The target is the urease accessory protein UreE from Weeksellaceae, possibly a single domain of it. UreE proteins help deliver nickel to urease.

Target sequence: MENQLVIIDEIQSKTEEVENILDQLTIEWFEIRKQKITRKTTAGLTLELRLQTKNEWQNGDRLFHENKLIALVYIKPCLCIQFSAKSKSDAADFCYFVGNRHLPIYWKNDDDNQLLLPYDGRMYEQLLTRYQDKIQLVEAQLISEFLLKNLVKN

Starting minibinder, 90 residues: GKKKKRSSDQQFIQFAYDLGRFSDQLREFYFNNEDDDDVDELFSKFFYLADEILNGDDSDDEVRDRKLEDALEIFLELLKKYRKYRRRRR

Co-folded model of the target and the binder:
Amino acid sequence: MENQLVIIDEIQSKTEEVENILDQLTIEWFEIRKQKITRKTTAGLTLELRLQTKNEWQNGDRLFHENKLIALVYIKPCLCIQFSAKSKSDAADFCYFVGNRHLPIYWKNDDDNQLLLPYDGRMYEQLLTRYQDKIQLVEAQLISEFLLKNLVKN
Amino acid sequence: GKKKKRSSDQQFIQFAYDLGRFSDQLREFYFNNEDDDDVDELFSKFFYLADEILNGDDSDDEVRDRKLEDALEIFLELLKKYRKYRRRRR
């Protein structure tokens, strides 16, 4: 029963409406550009997904088979280093430091001066030494909408 | 998803992030082209704007956003000139 493969034939972006679907296809934050994913949902249904025309998988993407909503994409929270800025100057200094090291940074949400990086043990120790009580470990979703994007492409 | 317009603070922080990413290239260019008057003028304008953005009392987000736009234009011009400079050294 749960071994049947369902091929997702349509992907739609999340809407502002609450979806009443219980099933989720869980992916890691670093899998958002993976072209093909074959994976069991929370309910045990095996799905095959392909990016088609999308550049990335996004949290809340709606997965369809034959016009039926099958599951929502869920980006699993992961361990993150959180920087809590006390001023915009604090945030700018932190982002300059991390930018110099070519590390990704995310806004935690729309309205806070809190910034996230994926956890790395050596980076955590360096940041904790440099920034002390502004650094803590949290679990959070790393969503590409909140990624600090480069102003200049190579 | 809808693309959200960044606040003035977010644009400032984004600018600092990009400065960090390109700081080594800009430092190399600055110190190796001290005799180029056009490059020197661009860096002087850039440093002046950066100082006003970082240390100015800009309660008006529109004024700060204009300074950030001006600084970004100079930043992009400096990177363009740097890429030409680097190619000639090869």
């Amino acid at each position: 029963m749960e071994n049947q493969l369902v091929i997702i034939d349509e992907i739609q972006s999340k809407t502002e409406e609450v979806e009443n679907i219980l099933d989720q296809l869980t992916i890691e934050w670093f899998e958002i550009r993976k072209q093909k994913i074959t994976r069991k949902t929370t309910a045990g249904l095996t799905l095959e997904l392909r990016l088609q025309t999308k550049n990335e998988w996004q949290n809340g993407d709606r997965l369809f088979h034959e016009n039926k909503l099958i599951a929502l994409v869920y980006i699993k929270p992961c361990l993150c280093i959180q920087f809590s800025a006390k001023s915009k100057s604090d945030a700018a200094d932190f982002c300059y430091f991390v930018g110099n090291r070519h590390l990704p940074i995310y806004w935690k949400n729309d309205d806070d001066n809190q910034l996230l990086l994926p956890y790395d043990g050596r980076m955590y120790e360096q940041l904790l030494t440099r920034y002390q009580d502004k650094i803590q470990l949290v679990e959070a979703q790393l969503i590409s909408e909140f990624l600090l994007k480069n102003l200049v492409k190579n | 998803g809808k693309k959200k317009k960044r606040s003035s603070d977010q644009q400032f922080i984004q600018f600092a992030y990009d400065l960090g990413r390109f700081s080594d290239q800009l430092r190399e260019f600055y110190f190796n082209n001290e005799d180029d008057d056009d490059v020197d003028e661009l860096f002087s304008k850039f440093f002046y704007l950066a100082d006003e953005i970082l240390n100015g009392d800009d309660s008006d987000d529109e004024v700060r956003d204009r300074k950030l736009e001006d600084a970004l234009e100079i930043f992009l011009e400096l990177l363009k000139k740097y890429r030409k400079y680097r190619r000639r050294r090869r």

The site comprises a target helix running from Lys88 to Asn100, the following loop with Ile105 and Trp107, and a C-terminal stretch around Leu148 to Val152. The binder starts with its first helix across this surface and its third alongside. All target residues discussed are numbered 88 or higher, and all binder residues lower. Every structure and binding effect described here is a computational prediction, not a measurement.

Each step mutates the parent sequence, meaning the best design so far, and only improvements are carried forward.

## Step 1: R64E

Binder Arg64, in helix 3, sits near another positive charge, target Lys88. With R64E, predicted affinity is essentially unaltered. Glu64 finds no lasting contact, so removing the repulsion seems insufficient by itself.

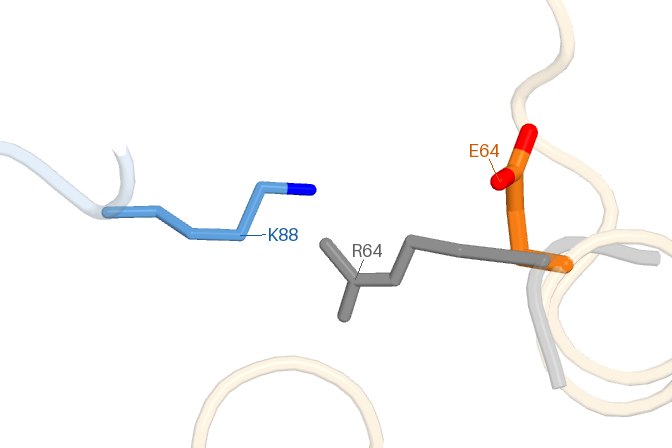
R64E beside target Lys88, with the old side chain gray, the new one orange and the target blue. Dashes in these pictures mark polar contacts in a single prediction; the description keeps to bonds found in a majority of the models.

## Step 2: K4D

Lys4, in the binder's N-terminal loop, rests against target Asp110. Following K4D, computed affinity stays near that of the parent sequence. Asp4 loses the contact, which apparently contributes little.

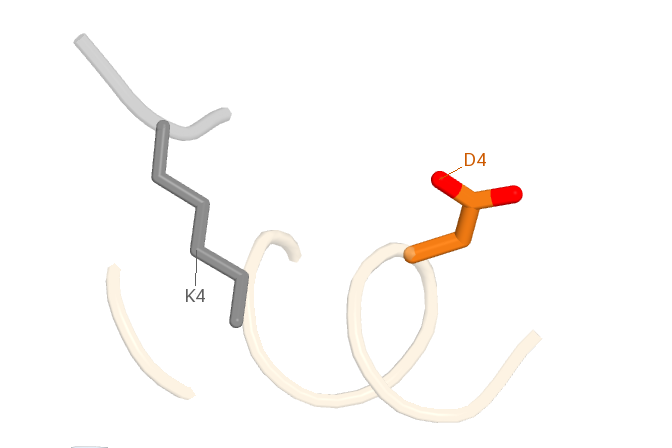
K4D, with the old binder laid onto the new pose.

## Step 3: G1D

Binder Gly1 has no stable contact with the target. G1D is expected to leave the complex about as strong as before. Asp1 also lacks a partner, as is plausible at a free chain end.

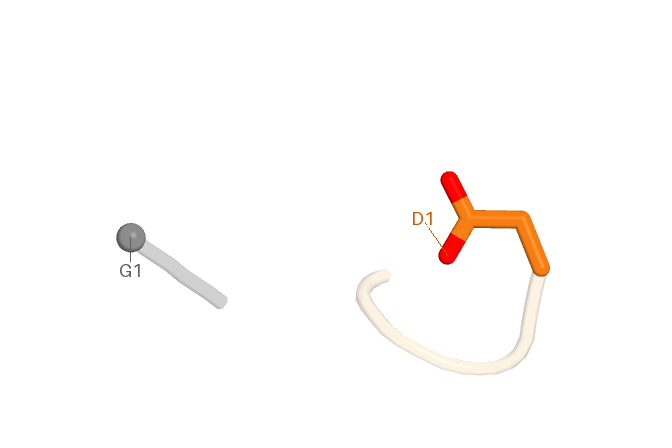
G1D, with the old binder superimposed on the new pose.

## Step 4: F22Q

Phe22, in binder helix 1, leans on target Val152. With F22Q in place, modelled binding is about the same as for the parent sequence. Gln22 gives up that contact, suggesting that the ring is dispensable here.

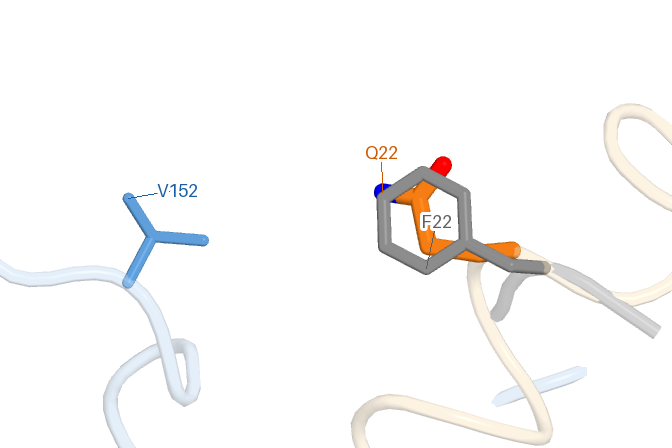
F22Q with target Val152.

## Step 5: R64F

Binder Arg64, still close to target Lys88, now becomes aromatic. Under R64F, predicted affinity goes up, and the mutation enters the parent sequence. Phe64 packs against Lys88. Glutamate also removed the repulsion but gained nothing, so the benefit probably comes from packing: lysine has a hydrocarbon stem on which a ring can rest.

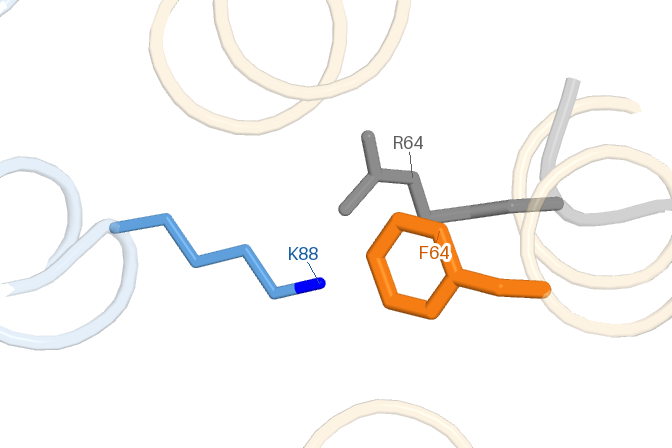
R64F with target Lys88.

## Step 6: R6I

Binder Arg6, in the N-terminal loop, only grazes target Asp110. Predicted affinity for R6I is effectively unaltered. Ile6 makes no persistent contact, so the added hydrophobic surface presumably goes unused.

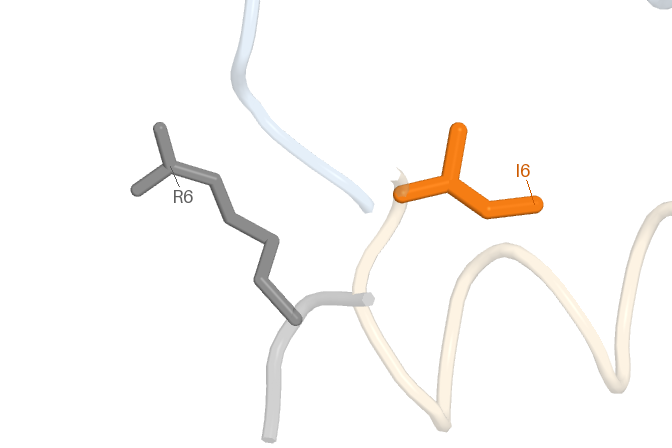
R6I, with the old binder laid onto the new pose.

## Step 7: G20A and R83L

Gly20, in binder helix 1, lightly touches target Tyr96, Gly99 and Asn100, while Arg83 in helix 3 hydrogen-bonds to the backbone of target Lys153. Following both mutations, computed affinity decreases sharply relative to the parent sequence. The variant cannot be placed reliably on the target. Glycine may let the helices approach too closely to admit even a methyl group, though the loss of Arg83 could also matter.

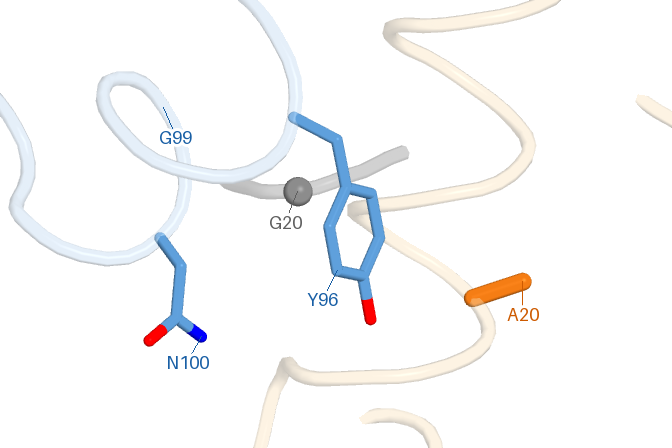
G20A laid onto the earlier design's pose, with target Tyr96, Gly99 and Asn100.

## Step 8: D9A and G20Q

Asp9, in binder helix 1, forms a salt bridge with target Lys88, and Gly20 faces the target helix. D9A with G20Q is expected to weaken the complex greatly. Again no trustworthy pose emerges. Both variants that enlarge Gly20 fare badly, which fits crowding, but this one also removes a favorable charge.

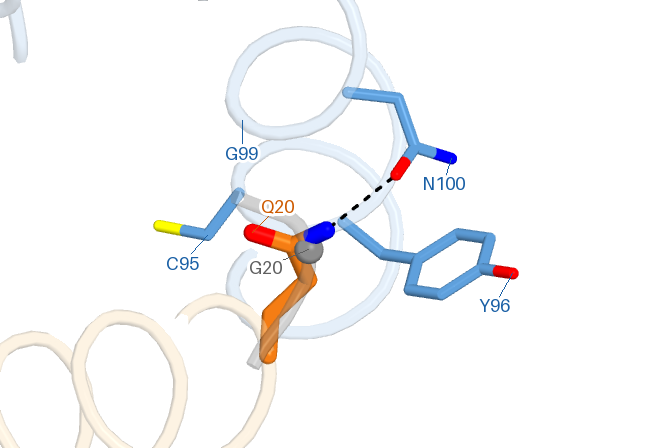
G20Q with target Cys95, Tyr96, Gly99 and Asn100.

## Step 9: I13N, D18H, L19E and L76W

In binder helix 1, Ile13 touches target Ala91, Cys95 and Trp107, Asp18 hydrogen-bonds to the Leu151 backbone, and Leu19 meets Tyr96. Leu76, in helix 3, brushes Leu151 and Val152. With these mutations in place, predicted binding is far weaker than for the parent sequence.

Asn13 keeps only Cys95, His18 bonds instead to the backbone of Leu148 and Lys149, Glu19 stays on Tyr96, and Trp76 packs against Leu151. Putting polar groups on nonpolar surface probably costs more in lost hydration than it returns, although no single mutation can be blamed.

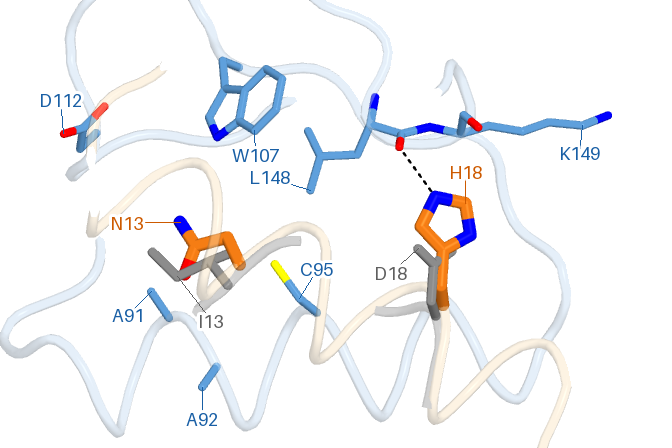
I13N and D18H with target residues including Ala91, Cys95, Trp107, Leu148 and Lys149.

## Step 10: Q14I

Gln14, in binder helix 1, touches target Leu148 and hydrogen-bonds to the Lys149 backbone. Under Q14I, modelled affinity goes up, and the mutation is kept. Ile14 nestles among target Trp107, Leu148 and Leu151. Covering this hydrophobic patch appears to be worth more than the lost hydrogen bond.

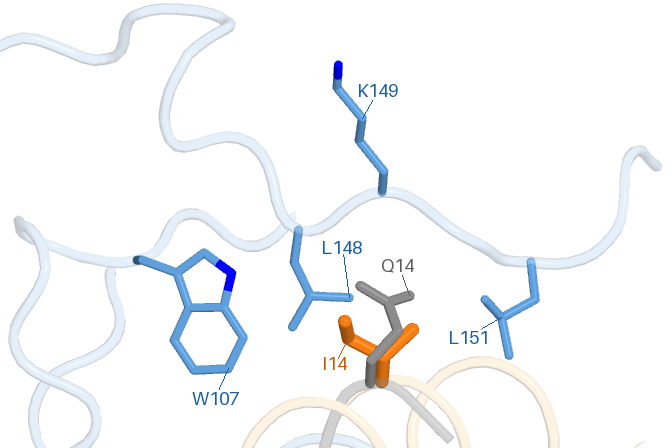
Q14I with target Trp107, Leu148, Lys149 and Leu151.

## Step 11: Y17I

Tyr17, in binder helix 1, lies against target Cys95, Gly99, Ile105 and Leu148 and hydrogen-bonds to the Leu103 backbone. Predicted affinity for Y17I is compromised. Ile17 retains only Cys95 and Leu148. Shorter and lacking a hydroxyl, it probably cannot both fill the pocket and satisfy the backbone there.

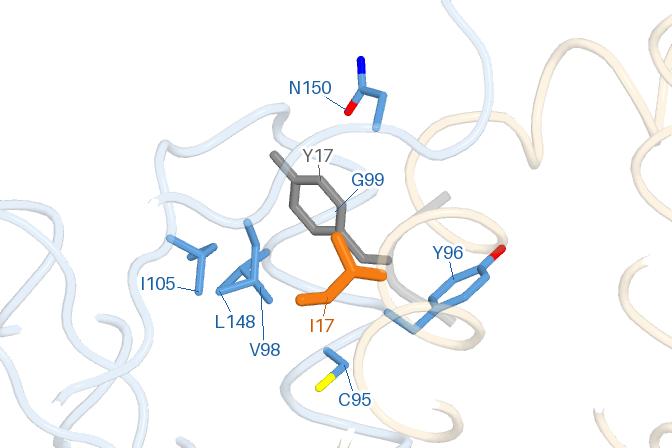
Y17I with target residues including Cys95, Gly99, Ile105 and Leu148.

## Step 12: K4R, Q10H, Y17Q and D18L

Binder Lys4 now has no regular partner, Gln10 touches target Trp107 and hydrogen-bonds to Asp112, Tyr17 fills its pocket, and Asp18 bonds to the backbone of Leu151 and Val152. Following these mutations, computed affinity falls far below that of the parent sequence. No dependable bound structure is obtained. Losing the tyrosine ring and the aspartate's hydrogen bonds is a plausible cause, but the effects cannot be separated.

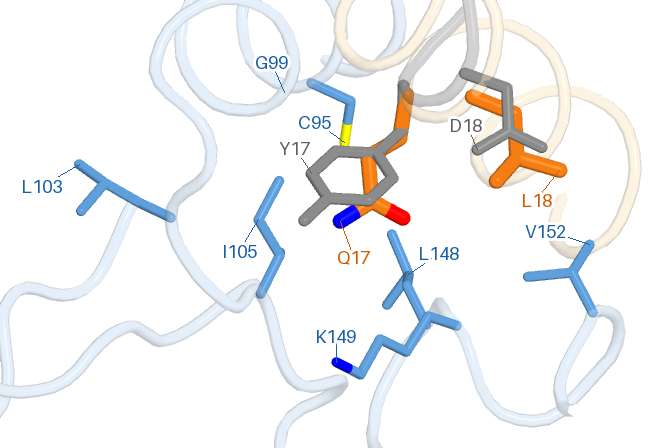
Y17Q and D18L with target residues including Cys95, Leu103, Ile105 and Val152.

## Step 13: K4D, K5G, Y17A and R83L

Binder Lys4 and Lys5 have no firm hold on the target, whereas Tyr17 occupies its pocket and Arg83 bonds to the target Lys153 backbone. Together, the mutations are expected to weaken the complex. Ala17 reaches only target Cys95, and the other new residues make no lasting contact. The emptied pocket is a likely contributor, given step 11, though R83L may share responsibility.

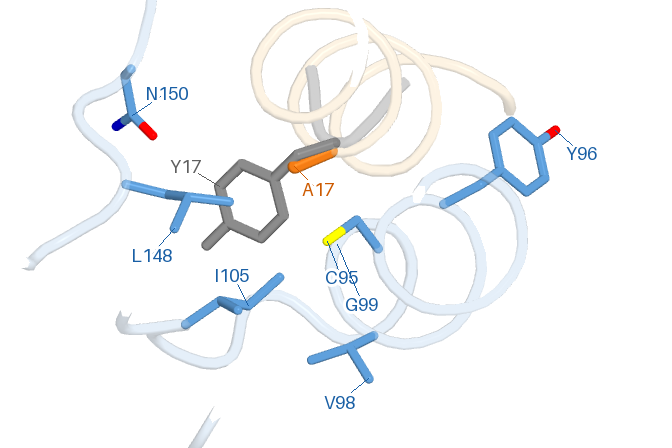
Y17A with target residues including Cys95, Gly99, Ile105 and Leu148.

## Step 14: S23I and L72I

Ser23, in binder helix 1, touches target Tyr96 and hydrogen-bonds to Asn100, while Leu72 in helix 3 meets target Leu151. With S23I and L72I in place, predicted binding is stronger than for the parent sequence, and both are carried forward. Ile23 keeps Tyr96 but loses the hydrogen bond, Ile72 keeps Leu151, and the backbone of binder Gly20 gains a bond to Asn100. A larger nonpolar surface against Tyr96 may help, but neither mutation is tested alone.

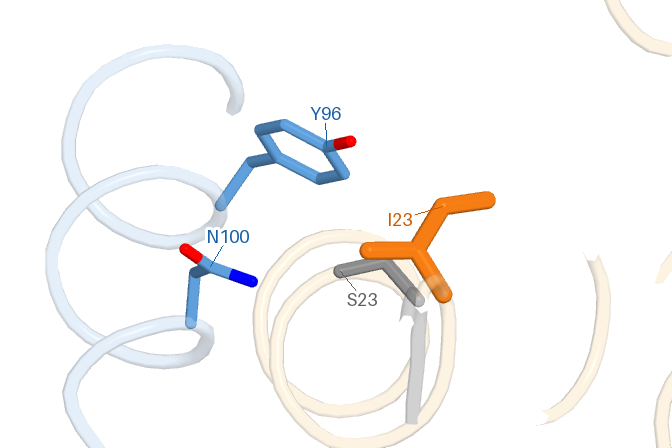
S23I with target Tyr96 and Asn100.

## Step 15: I14K and F64I

Binder Ile14 covers target Trp107, Leu148 and Leu151, and Phe64 by now only skims Lys88. Under I14K and F64I, modelled affinity goes down steeply. Lys14 keeps the leucines but loses Trp107, Ile64 has no settled contact, and binder Gln10 lets go of target Asp112. A charge in the hydrophobic patch is probably costly, and removing the ring at position 64 may add to the loss.

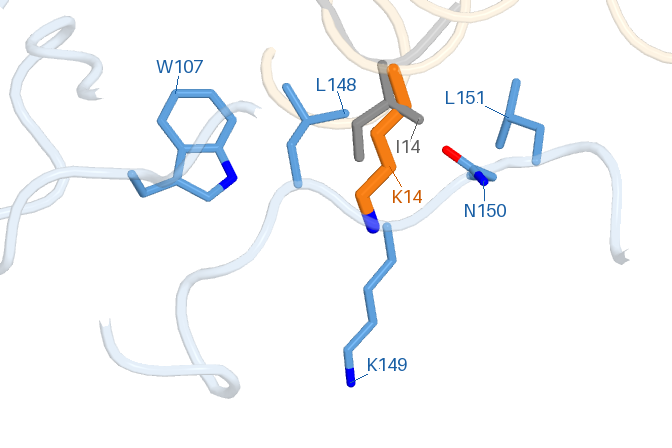
I14K with target Trp107 and Leu148 through Leu151.

## Step 16: S7D and Y17I

Binder Ser7, in the N-terminal loop, just reaches target Asp112, and Tyr17 remains bonded to the Leu103 backbone. Predicted affinity for S7D with Y17I is severely compromised. Ile17 touches Cys95, Ile105 and Leu148 without that bond, Asp7 has no stable partner, and binder Asp9 loses its salt bridge to Lys88. The drop exceeds that in step 11, perhaps because Asp7 repels Asp112, although the parent sequence also differs.

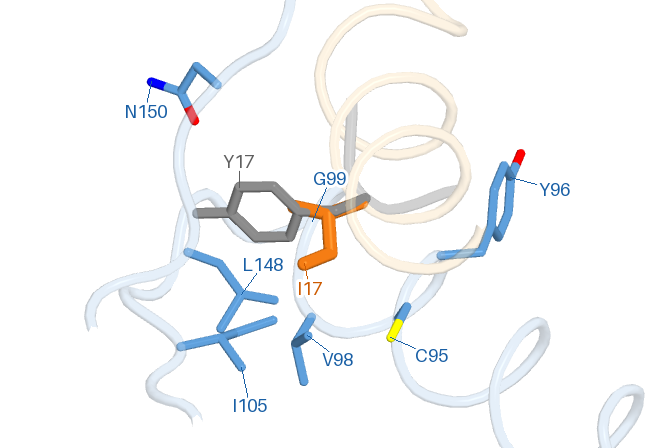
Y17I with target residues including Cys95, Val98, Ile105 and Leu148.

## Step 17: I13L, D18N, R21N and F22Y

Along binder helix 1, Ile13 contacts target Ala91, Cys95 and Trp107, Asp18 bonds to the Leu151 and Val152 backbone, Arg21 touches Gly99, and Phe22 touches Val152. Following these mutations, computed affinity increases over the parent sequence, and all are kept.

Leu13 sits on Ala91, Ala92 and Cys95. Asn18 hydrogen-bonds to the backbone of Lys149 and Leu151, Asn21 to His102 and the Gly99 backbone, and Tyr22 to Asn150 while retaining Val152. Amides and hydroxyls can both donate and accept hydrogen bonds, which may suit this polar rim, but the credit belongs to the set.

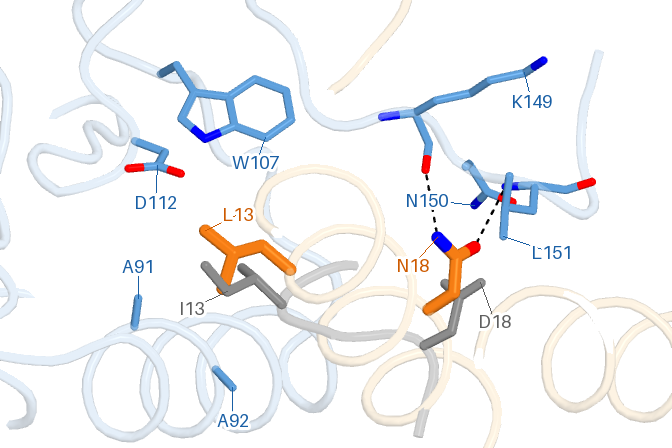
I13L and D18N with target residues including Ala91, Ala92, Lys149 and Leu151.

## What the target wants

The best design comes from step 17. It carries I13L, Q14I, D18N, R21N, F22Y, S23I, R64F and L72I, has a confidently modelled interface, and is predicted to bind far better than the start.

Final sequence: GKKKKRSSDQQFLIFAYNLGNYIDQLREFYFNNEDDDDVDELFSKFFYLADEILNGDDSDDEVFDRKLEDAIEIFLELLKKYRKYRRRRR

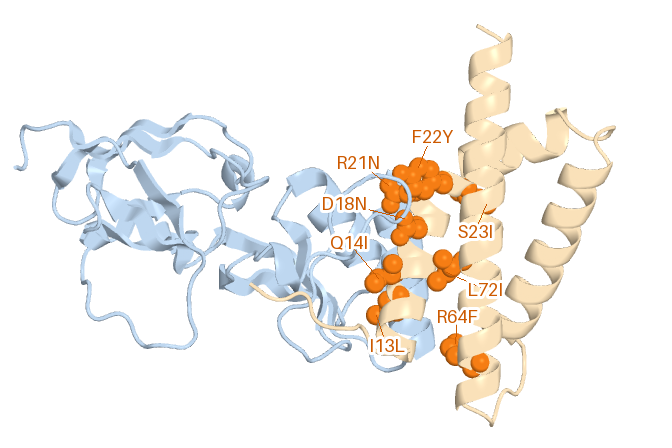
The final complex, with the target pale blue, the binder pale orange and side chains that differ from the start as orange spheres.

The predictions favor an interface carried by binder helix 1. At its center is Tyr17, whose ring fills the pocket between target Cys95, Gly99, Ile105 and Leu148 while its hydroxyl can reach the Leu103 backbone. Around it, they favor nonpolar side chains: isoleucine at 14 against Trp107 and Leu151 and, on evidence from combined mutations, leucine at 13 on the target helix and aliphatic residues at 19 and 23 against Tyr96.

At the rim, the favored design uses neutral hydrogen-bonding residues at binder positions 18, 21 and 22, and keeps Asp9 opposite target Lys88. Phe64 helps when introduced, though it has no steady contact in the final model. Single mutations in the binder's N-terminal loop make little difference.

The predictions argue most directly against replacing Tyr17. Less certainly, since these changes never appear alone, they also disfavor enlarging Gly20 and putting polar or charged side chains at binder positions 13 and 19, or lysine at 14.